The target is a cysteine peptidase family C39 domain-containing protein from Weeksellaceae.

Target sequence: MIRGIKLHKGGGDATKSFAENAGIKIERWIIETRVFGQSKDYTCVATSLRMALDDKGIIKSGEYLAKALNTTEDGARIKDIPEALYNSYIDDVVAVFEDDIKFSKLLEKLEDGDKAIVSLRTDEFKGHAVVLEKVENGQVFLRDPLPMNQGGSYSMKLEDFEKIFNDKAVIIKK

Starting minibinder sequence: MTDEEYLEEYRRISDDLFRQHDQALERRKRAGASREKLRKVADSFDDQFNETMGELRARYLAR

The two are predicted to dock like this:
């Protein structure tokens, strides 16, 4: 794939989670579902999708999903997840893109067993995708494709999360 | 090689590798391989993909 311009989207330290790069205090969390780290600075969407599919016993590699998402060095968009699943013949997963949605409204739409891939951003970093696991006792629990090659699972205060939530999500139905 | 030739070679190799990848995972799944084994196969394939495409890119950039 020919690269046009190398983007440093996320522009941070690849050895830190997105929340840590954003200066947010996190609490590490041991999670029973699988965590995967992104292998390139632009593959967070593919890696988040890999984790969501793995939860359902659907095993795909990160690069496979990156190709399905038409990922470039500019990254990929979570809005393209439903089409990537369709084009990969993953028929038993229902994914619904929600644009311009507040986090409280997203939580109202999530049913028991649903997961979400959510878009995050700050003024410094232009978008990142993570898996939303749950919200419990004022804490938001995430699986993050960062740190690179490792991934992370952690929680943060809801109020800190809402500052970086980018009003976009893909609901992965149970 | 031209930009167009690089893109077409990349696409050709990528399609071939991912087709082989899917077939290998399906064969092992049908043979009863554990999820952890399947994940390792997937990771190994990503390593192969990145090595192969890294070599192609290096030849293209060295032109």
């Amino acid at each position: 794939m020919i690269r046009g311009i190398k983007l440093h989207k996320g522009g941070g330290d690849a050895t830190k989670s997105f929340a840590e790069n954003a200066g947010i205090k996190i609490e590490r969390w041991i999670i029973e579902t699988r965590v995967f780290g992104q292998s390139k600075d632009y593959t967070c969407v593919a890696t988040s999708l890999r984790m969501a599919l793995d939860d359902k016993g659907i095993i795909k590699s990160g690069e496979y999903l990156a190709k399905a998402l038409n990922t470039t060095e500019d990254g990929a968009r979570i809005k393209d997840i439903p089409e990537a699943l369709y084009n990969s013949y993953i028929d038993d997963v229902v994914a619904v893109f929600e644009d311009d949605i507040k986090f409280s409204k997203l939580l109202e739409k999530l049913e028991d067993g649903d997961k979400a891939i959510v878009s995050l951003r700050t003024d410094e970093f232009k978008g990142h995708a993570v898996v939303l696991e749950k919200v419990e006792n004022g804490q938001v629990f995430l699986r993050d494709p960062l740190p690179m090659n490792q991934g992370g699972s952690y929680s943060m205060k809801l109020e800190d999360f809402e500052k970086i939530f980018n009003d976009k999500a893909v609901i992965i139905k149970k | 090689m031209t930009d167009e030739e690089y893109l077409e070679e990349y696409r050709r190799i990528s399609d071939d590798l991912f087709r082989q990848h899917d077939q290998a995972l399906e064969r092992r799944k049908r043979a009863g391989a554990s999820r952890e084994k399947l994940r390792k196969v997937a990771d190994s394939f990503d390593d192969q993909f990145n090595e192969t495409m890294g070599e192609l890119r290096a030849r293209y950039l060295a032109r």

Every structure and outcome described here is a computational prediction, and none has been measured in the laboratory.

## Step 1

The starting design, the first incumbent, receives Y10->E/D46->E/R57->K. Y10 and R57 have no stable target contact, whereas D46, on the binder's second helix, hydrogen-bonds to target S61 and the backbone of G62 and E63.

The variant ranks worse and is discarded. It docks differently, with E10 forming a salt bridge to target K40 and E46 to target K60. The longer glutamate may fit poorly where aspartate sat, although the other mutations could contribute.

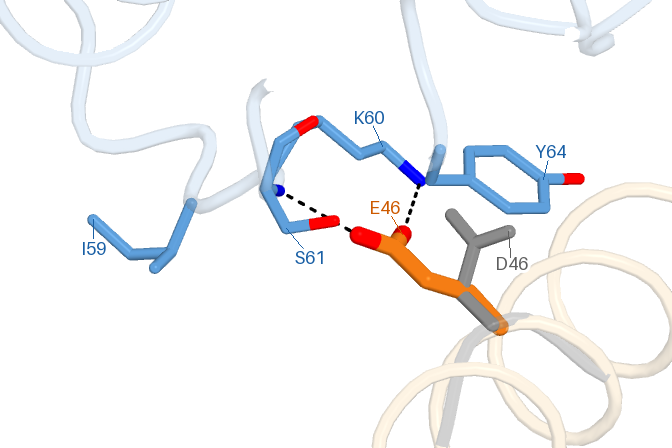
D46->E near target K60, S61 and Y64, with the old binder overlaid on the new pose (old side chain gray, new one orange, target residues blue). Dashes in these pictures mark polar contacts in a single prediction; the description keeps to bonds found in a majority of the models.

## Step 2

L38->E/D43->N alters two second-helix residues: L38 lies against target I59, and D43 forms a salt bridge with target R50.

Predicted affinity falls sharply. E38 still meets I59 and N43 hydrogen-bonds to R50, but binder D22 loses its hold on target K60 and Y64. Placing a carboxylate against the hydrophobic isoleucine is a plausible cost.

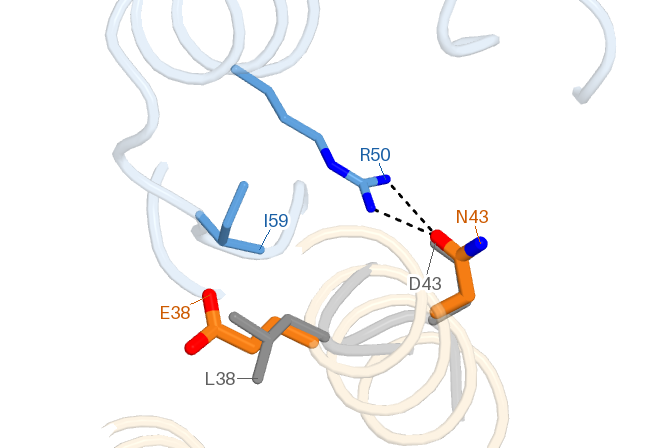
L38->E/D43->N with target R50 and I59.

## Step 3

Y6->F/D22->T/K29->N falls within the first helix. Y6 makes no lasting contact, and K29 only grazes target G57. D22 pairs with target K60 and both packs against and hydrogen-bonds to Y64.

The ranking is essentially unchanged, so the incumbent stays. T22 merely brushes Y64, and F6 and N29 have no steady partners. The polar contacts of D22 thus appear dispensable, perhaps because water competes well for such groups.

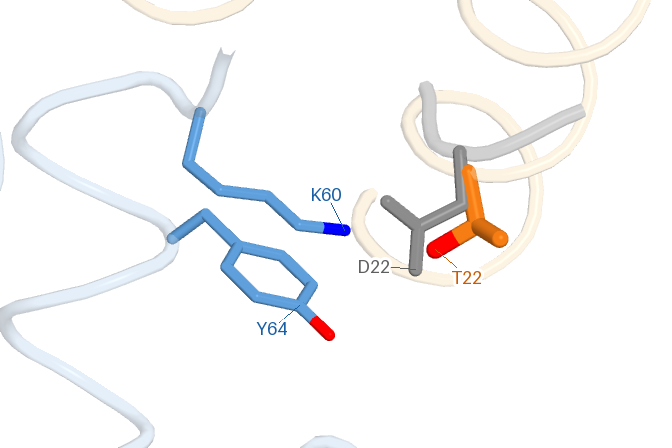
D22->T with target K60 and Y64.

## Step 4

F18->N/D22->V replaces the first-helix phenylalanine that rests on target E63, Y64 and K67, along with the aspartate that engages K60 and Y64.

This design ranks far worse and adopts another pose. N18 touches only K67, and V22 has no stable contact. Since D22 was replaceable in step 3, the loss of hydrophobic surface at position 18 is the likelier cause.

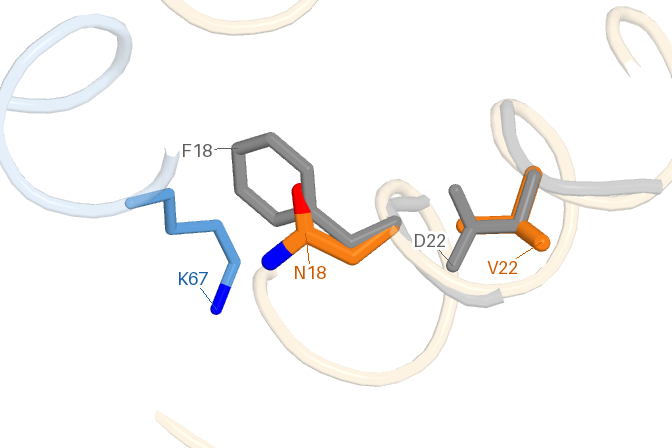
F18->N/D22->V near target K67, with the old binder overlaid on the new pose.

## Step 5

In D3->V/D46->E, one aspartate has no regular target partner, while the other, D46, bonds to target S61, G62 and E63.

A large fall in predicted affinity follows. E46 keeps the backbone hydrogen bonds to G62 and E63 but loses the bond to S61, and binder N50 no longer packs on E63. As V3 makes no contact, the extra methylene at position 46 is the more probable culprit.

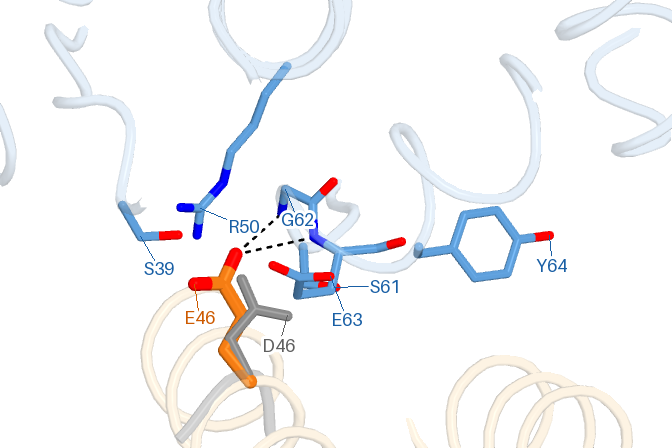
D46->E with target S61, G62 and E63.

## Step 6

The next mutations are Y10->I/D43->A/F49->L. Y10 is not steadily engaged, D43 pairs with target R50, and F49, on the second helix, leans on target E63.

The result ranks well below the incumbent. A43 cannot make the salt bridge, and although L49 still reaches E63, binder D46 and N50 lose packing against target S61 and E63, respectively. The smaller leucine may support this region less well, but its effect is not isolated.

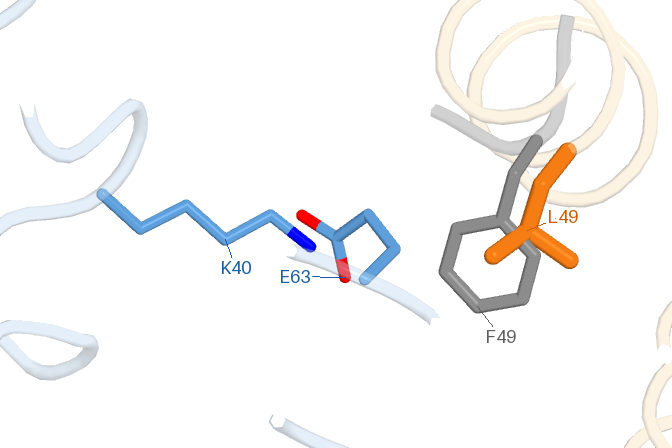
F49->L with target K40 and E63.

## Step 7

E36->K/R39->A changes two charges on the second helix. Binder E36 forms a salt bridge with target R34. Binder R39 forms one with target D54 and lies along R34, F36 and I59, despite sharing the charge of R34.

Predicted affinity falls steeply, and no reliable pose emerges. Lysine would be expected to repel R34, while alanine can supply neither the reach nor the charge of arginine. Either could account for the loss.

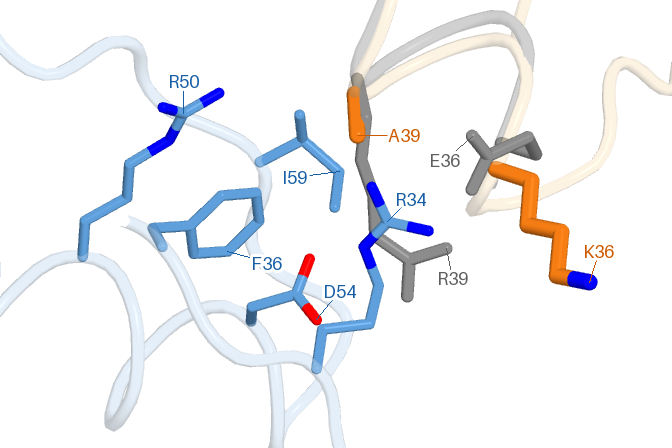
E36->K/R39->A with target R34, F36, D54 and I59.

## Step 8

F45->Q/M53->A replaces two hydrophobic residues of the second helix, neither in sustained contact with the target.

The variant ranks better and becomes the incumbent, so both mutations carry forward. Q45 just brushes target S61, and A53 has no steady contact. Binder H21 loses its packing on target Y64, and D22 its hydrogen bond to that residue. The contacts do not explain the gain.

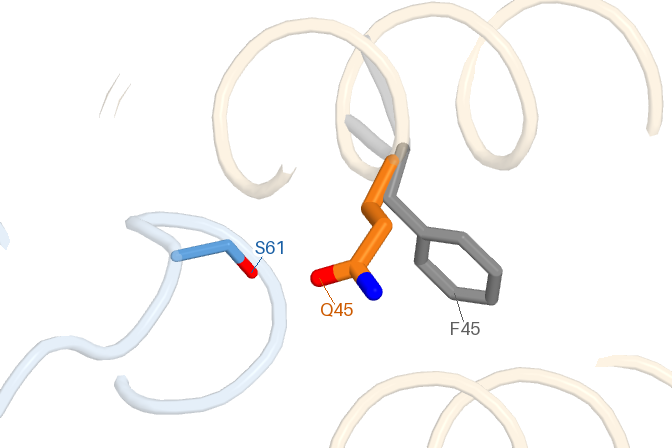
F45->Q with target S61.

## Step 9

R39->Q/D46->K removes the binder arginine that pairs with target D54 and covers F36 and I59, as well as the aspartate bonded to target S61, G62 and E63.

The design ranks far worse, and its placement on the target is uncertain. Glutamine cannot form a salt bridge, and lysine cannot accept hydrogen bonds from backbone amides, so both sites are probably weakened.

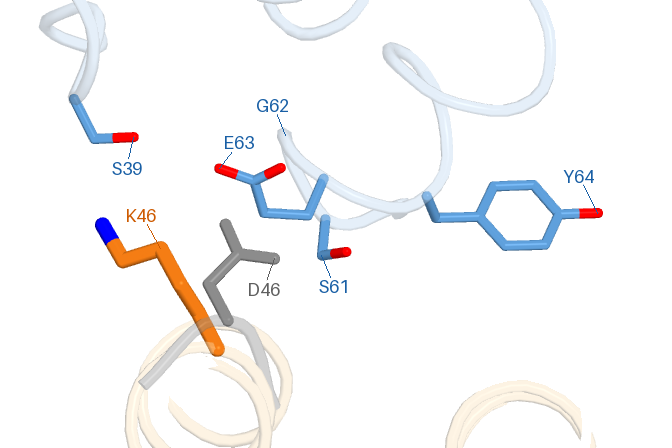
D46->K near target S61, G62 and E63, with the variant overlaid on the earlier design's pose.

## Step 10

F18->Y/F49->D alters the phenylalanines that contact target E63 from opposite helices. F18 also touches target Y64 and K67.

Predicted affinity falls markedly. The pose shifts, Y18 trades E63 for target A68, and binder N50 loses its packing on E63. D49 brings a negative charge beside that glutamate, making repulsion a likely contributor, though the added hydroxyl of Y18 may also matter.

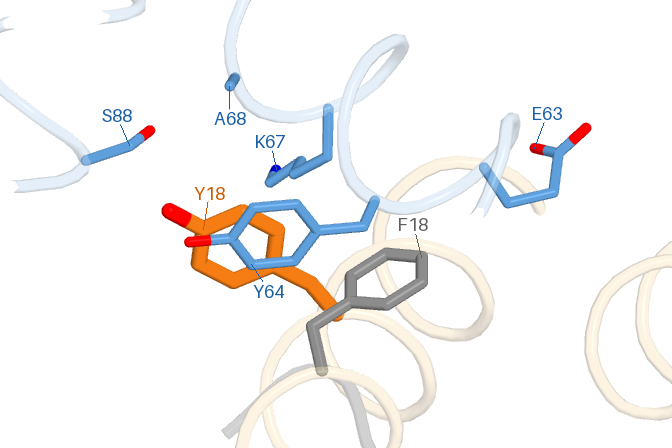
F18->Y with target E63, Y64, K67 and A68.

## Step 11

F18->L/E36->D/R57->E spans both helices. F18 sits against target E63, Y64 and K67, E36 pairs with target R34, and R57 has no consistent partner.

Predicted affinity rises, and all three mutations enter the new incumbent. L18 retains the same packing partners, D36 preserves the salt bridge, and binder L25 now rests on target K60. Leucine may let the first helix settle more closely. E57 makes no stable contact but could complement the target's nearby positive charges at a distance. No mutation can be credited alone.

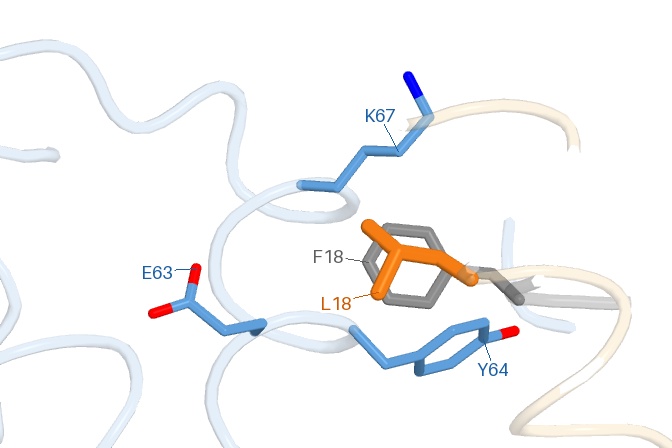
F18->L with target E63, Y64 and K67.

## Step 12

In R11->E/R35->L/N50->D, binder R11 has no persistent contact, R35 lies against target G57, and N50 hydrogen-bonds to target K40 while packing on E63.

The variant ranks much worse. It binds in a different predicted pose, where none of the new residues holds a steady contact. Aspartate at position 50 might have paired with K40, but repulsion from E63 may outweigh that attraction. The lost R35 contact could also count.

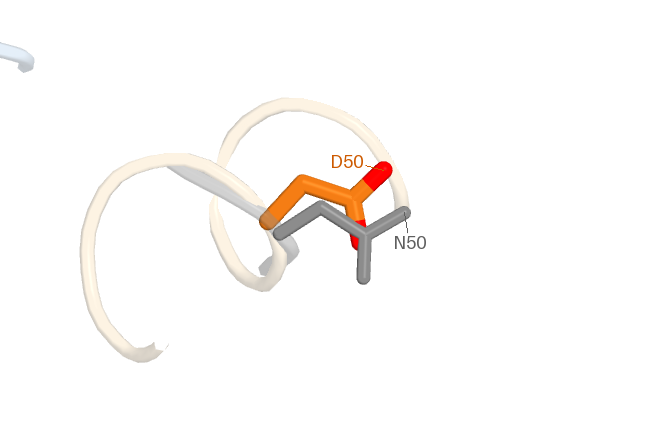
N50->D, with the old binder overlaid on the new pose and no target residue near enough to draw.

## Step 13

D36->E/D46->L restores the original partner of target R34 and replaces the aspartate that hydrogen-bonds to target S61, G62 and E63.

The ranking is far worse, with no dependable pose. E36 made the salt bridge in earlier incumbents, so suspicion rests on L46. Leucine approximates the shape of aspartate but would cover the target's backbone amides without satisfying them.

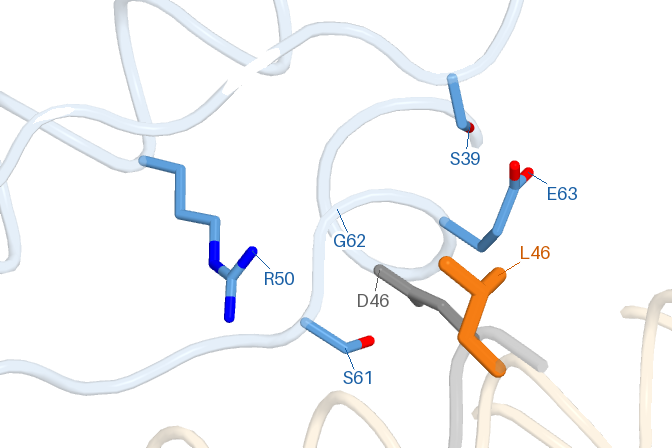
D46->L near target S61, G62 and E63, with the variant overlaid on the earlier design's pose.

## Step 14

L7->F/L18->F/D43->E enlarges three side chains. L7 has no stable contact, L18 packs against target E63, Y64 and K67, and D43 pairs with target R50.

Predicted affinity falls substantially. In a shifted pose, F18 touches only Y64 and E43 misses R50. Binder L25 and E26 lose target K60, and K29 loses its hydrogen bond to the backbone of target G57. Phenylalanine fitted position 18 in earlier incumbents, so any penalty for its bulk presumably depends on the other mutations.

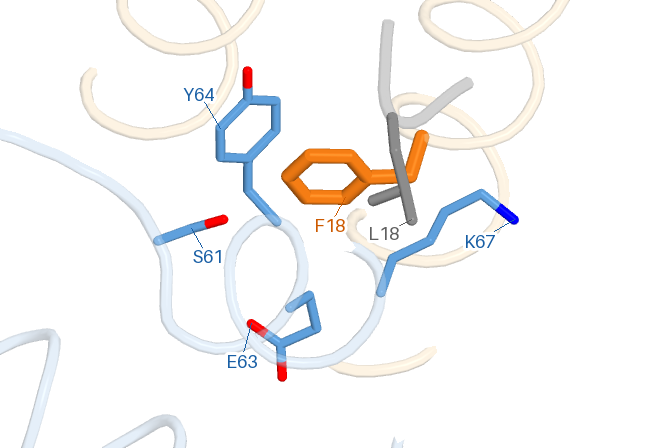
L18->F with target E63, Y64 and K67.

## Step 15

D15->T/D43->A removes the carboxylates of two salt bridges, from binder D15 to target K67 and from binder D43 to target R50.

The design ranks level with the incumbent, which is retained. T15 and A43 barely reach their former partners, suggesting that these ion pairs add little. The losses in steps 2, 6 and 14 therefore more probably involve the mutations accompanying those at position 43.

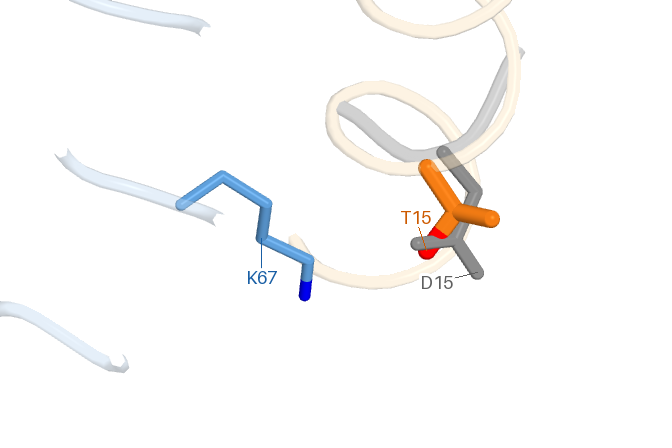
D15->T with target K67.

## Step 16

L18->A/D46->N/F49->Y changes three binder residues that meet target E63. L18 also contacts target Y64 and K67, and D46 bonds to the segment from S61 to E63.

Predicted affinity falls heavily, and the complex cannot be modelled with confidence. Alanine offers little packing surface, asparagine lacks the charge that suits backbone amides, and tyrosine adds a hydroxyl to accommodate. Their separate costs remain unknown.

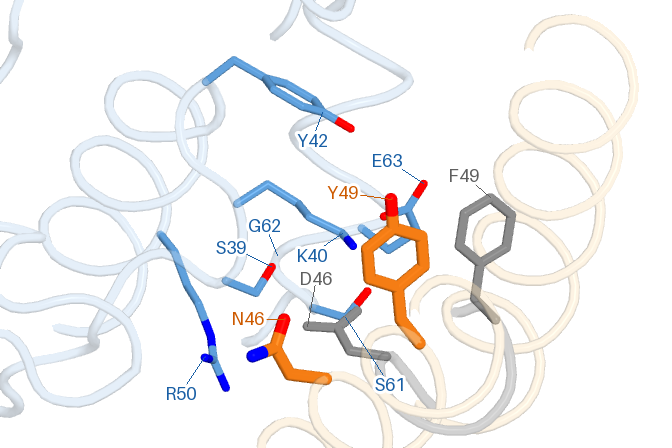
D46->N/F49->Y with target K40, S61, G62 and E63.

## Step 17

In S14->Y/L18->T/F49->K, binder S14 only skims target K67, L18 covers target E63, Y64 and K67, and F49 rests on E63.

This variant ranks far worse and docks in another arrangement. Y14 now packs on E63, while T18 and K49 have no steady contacts. Lysine gains no salt bridge to the glutamate, which suggests that hydrophobic packing matters more here than opposite charge.

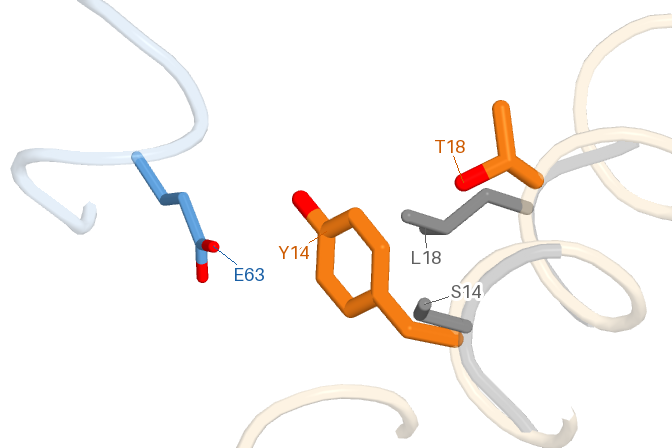
S14->Y/L18->T near target E63, with the old binder overlaid on the new pose.

## The final design

The best design is the incumbent from step 11, carrying F18->L/E36->D/F45->Q/M53->A/R57->E. It ranks far better than the start, and its interface is predicted with confidence.

Final sequence: MTDEEYLEEYRRISDDLLRQHDQALERRKRAGASRDKLRKVADSQDDQFNETAGELEARYLAR

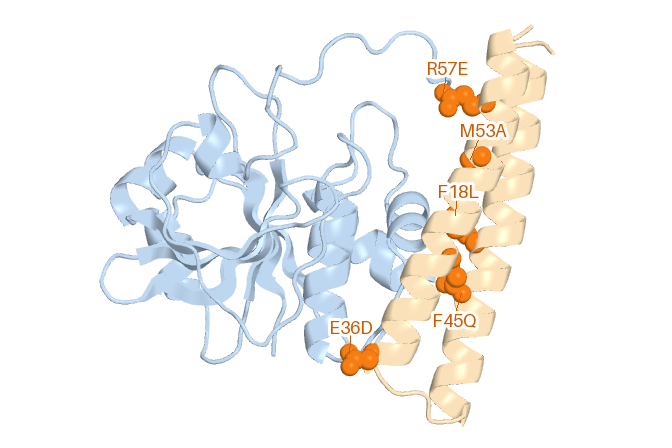
The final complex, with the target pale blue, the binder pale orange and side chains that differ from the start as orange spheres.

## What the target favors

Because mutations came in groups, each preference is an inference. The predictions point most consistently to aspartate at binder position 46, a short, charged acceptor for target S61 and the G62 and E63 backbone. Every variant replacing it ranks worse. Around it, they favor hydrophobic packing: leucine (or, in earlier incumbents, phenylalanine) at binder position 18 against target E63, Y64 and K67, and phenylalanine at binder position 49 against E63.

Farther along the second helix, the predictions favor binder L38 against target I59, binder R39 reaching across target F36 and I59 to D54, and an acid at binder position 36 facing target R34. The salt bridges of binder D15, D22 and D43 appear expendable, and positions 45 and 53 need no large hydrophobic group. The predictions argue against small or polar residues at binder position 18, any lengthening or loss of charge at 46, a positive charge facing target R34, and acids at binder positions 38, 49 and 50.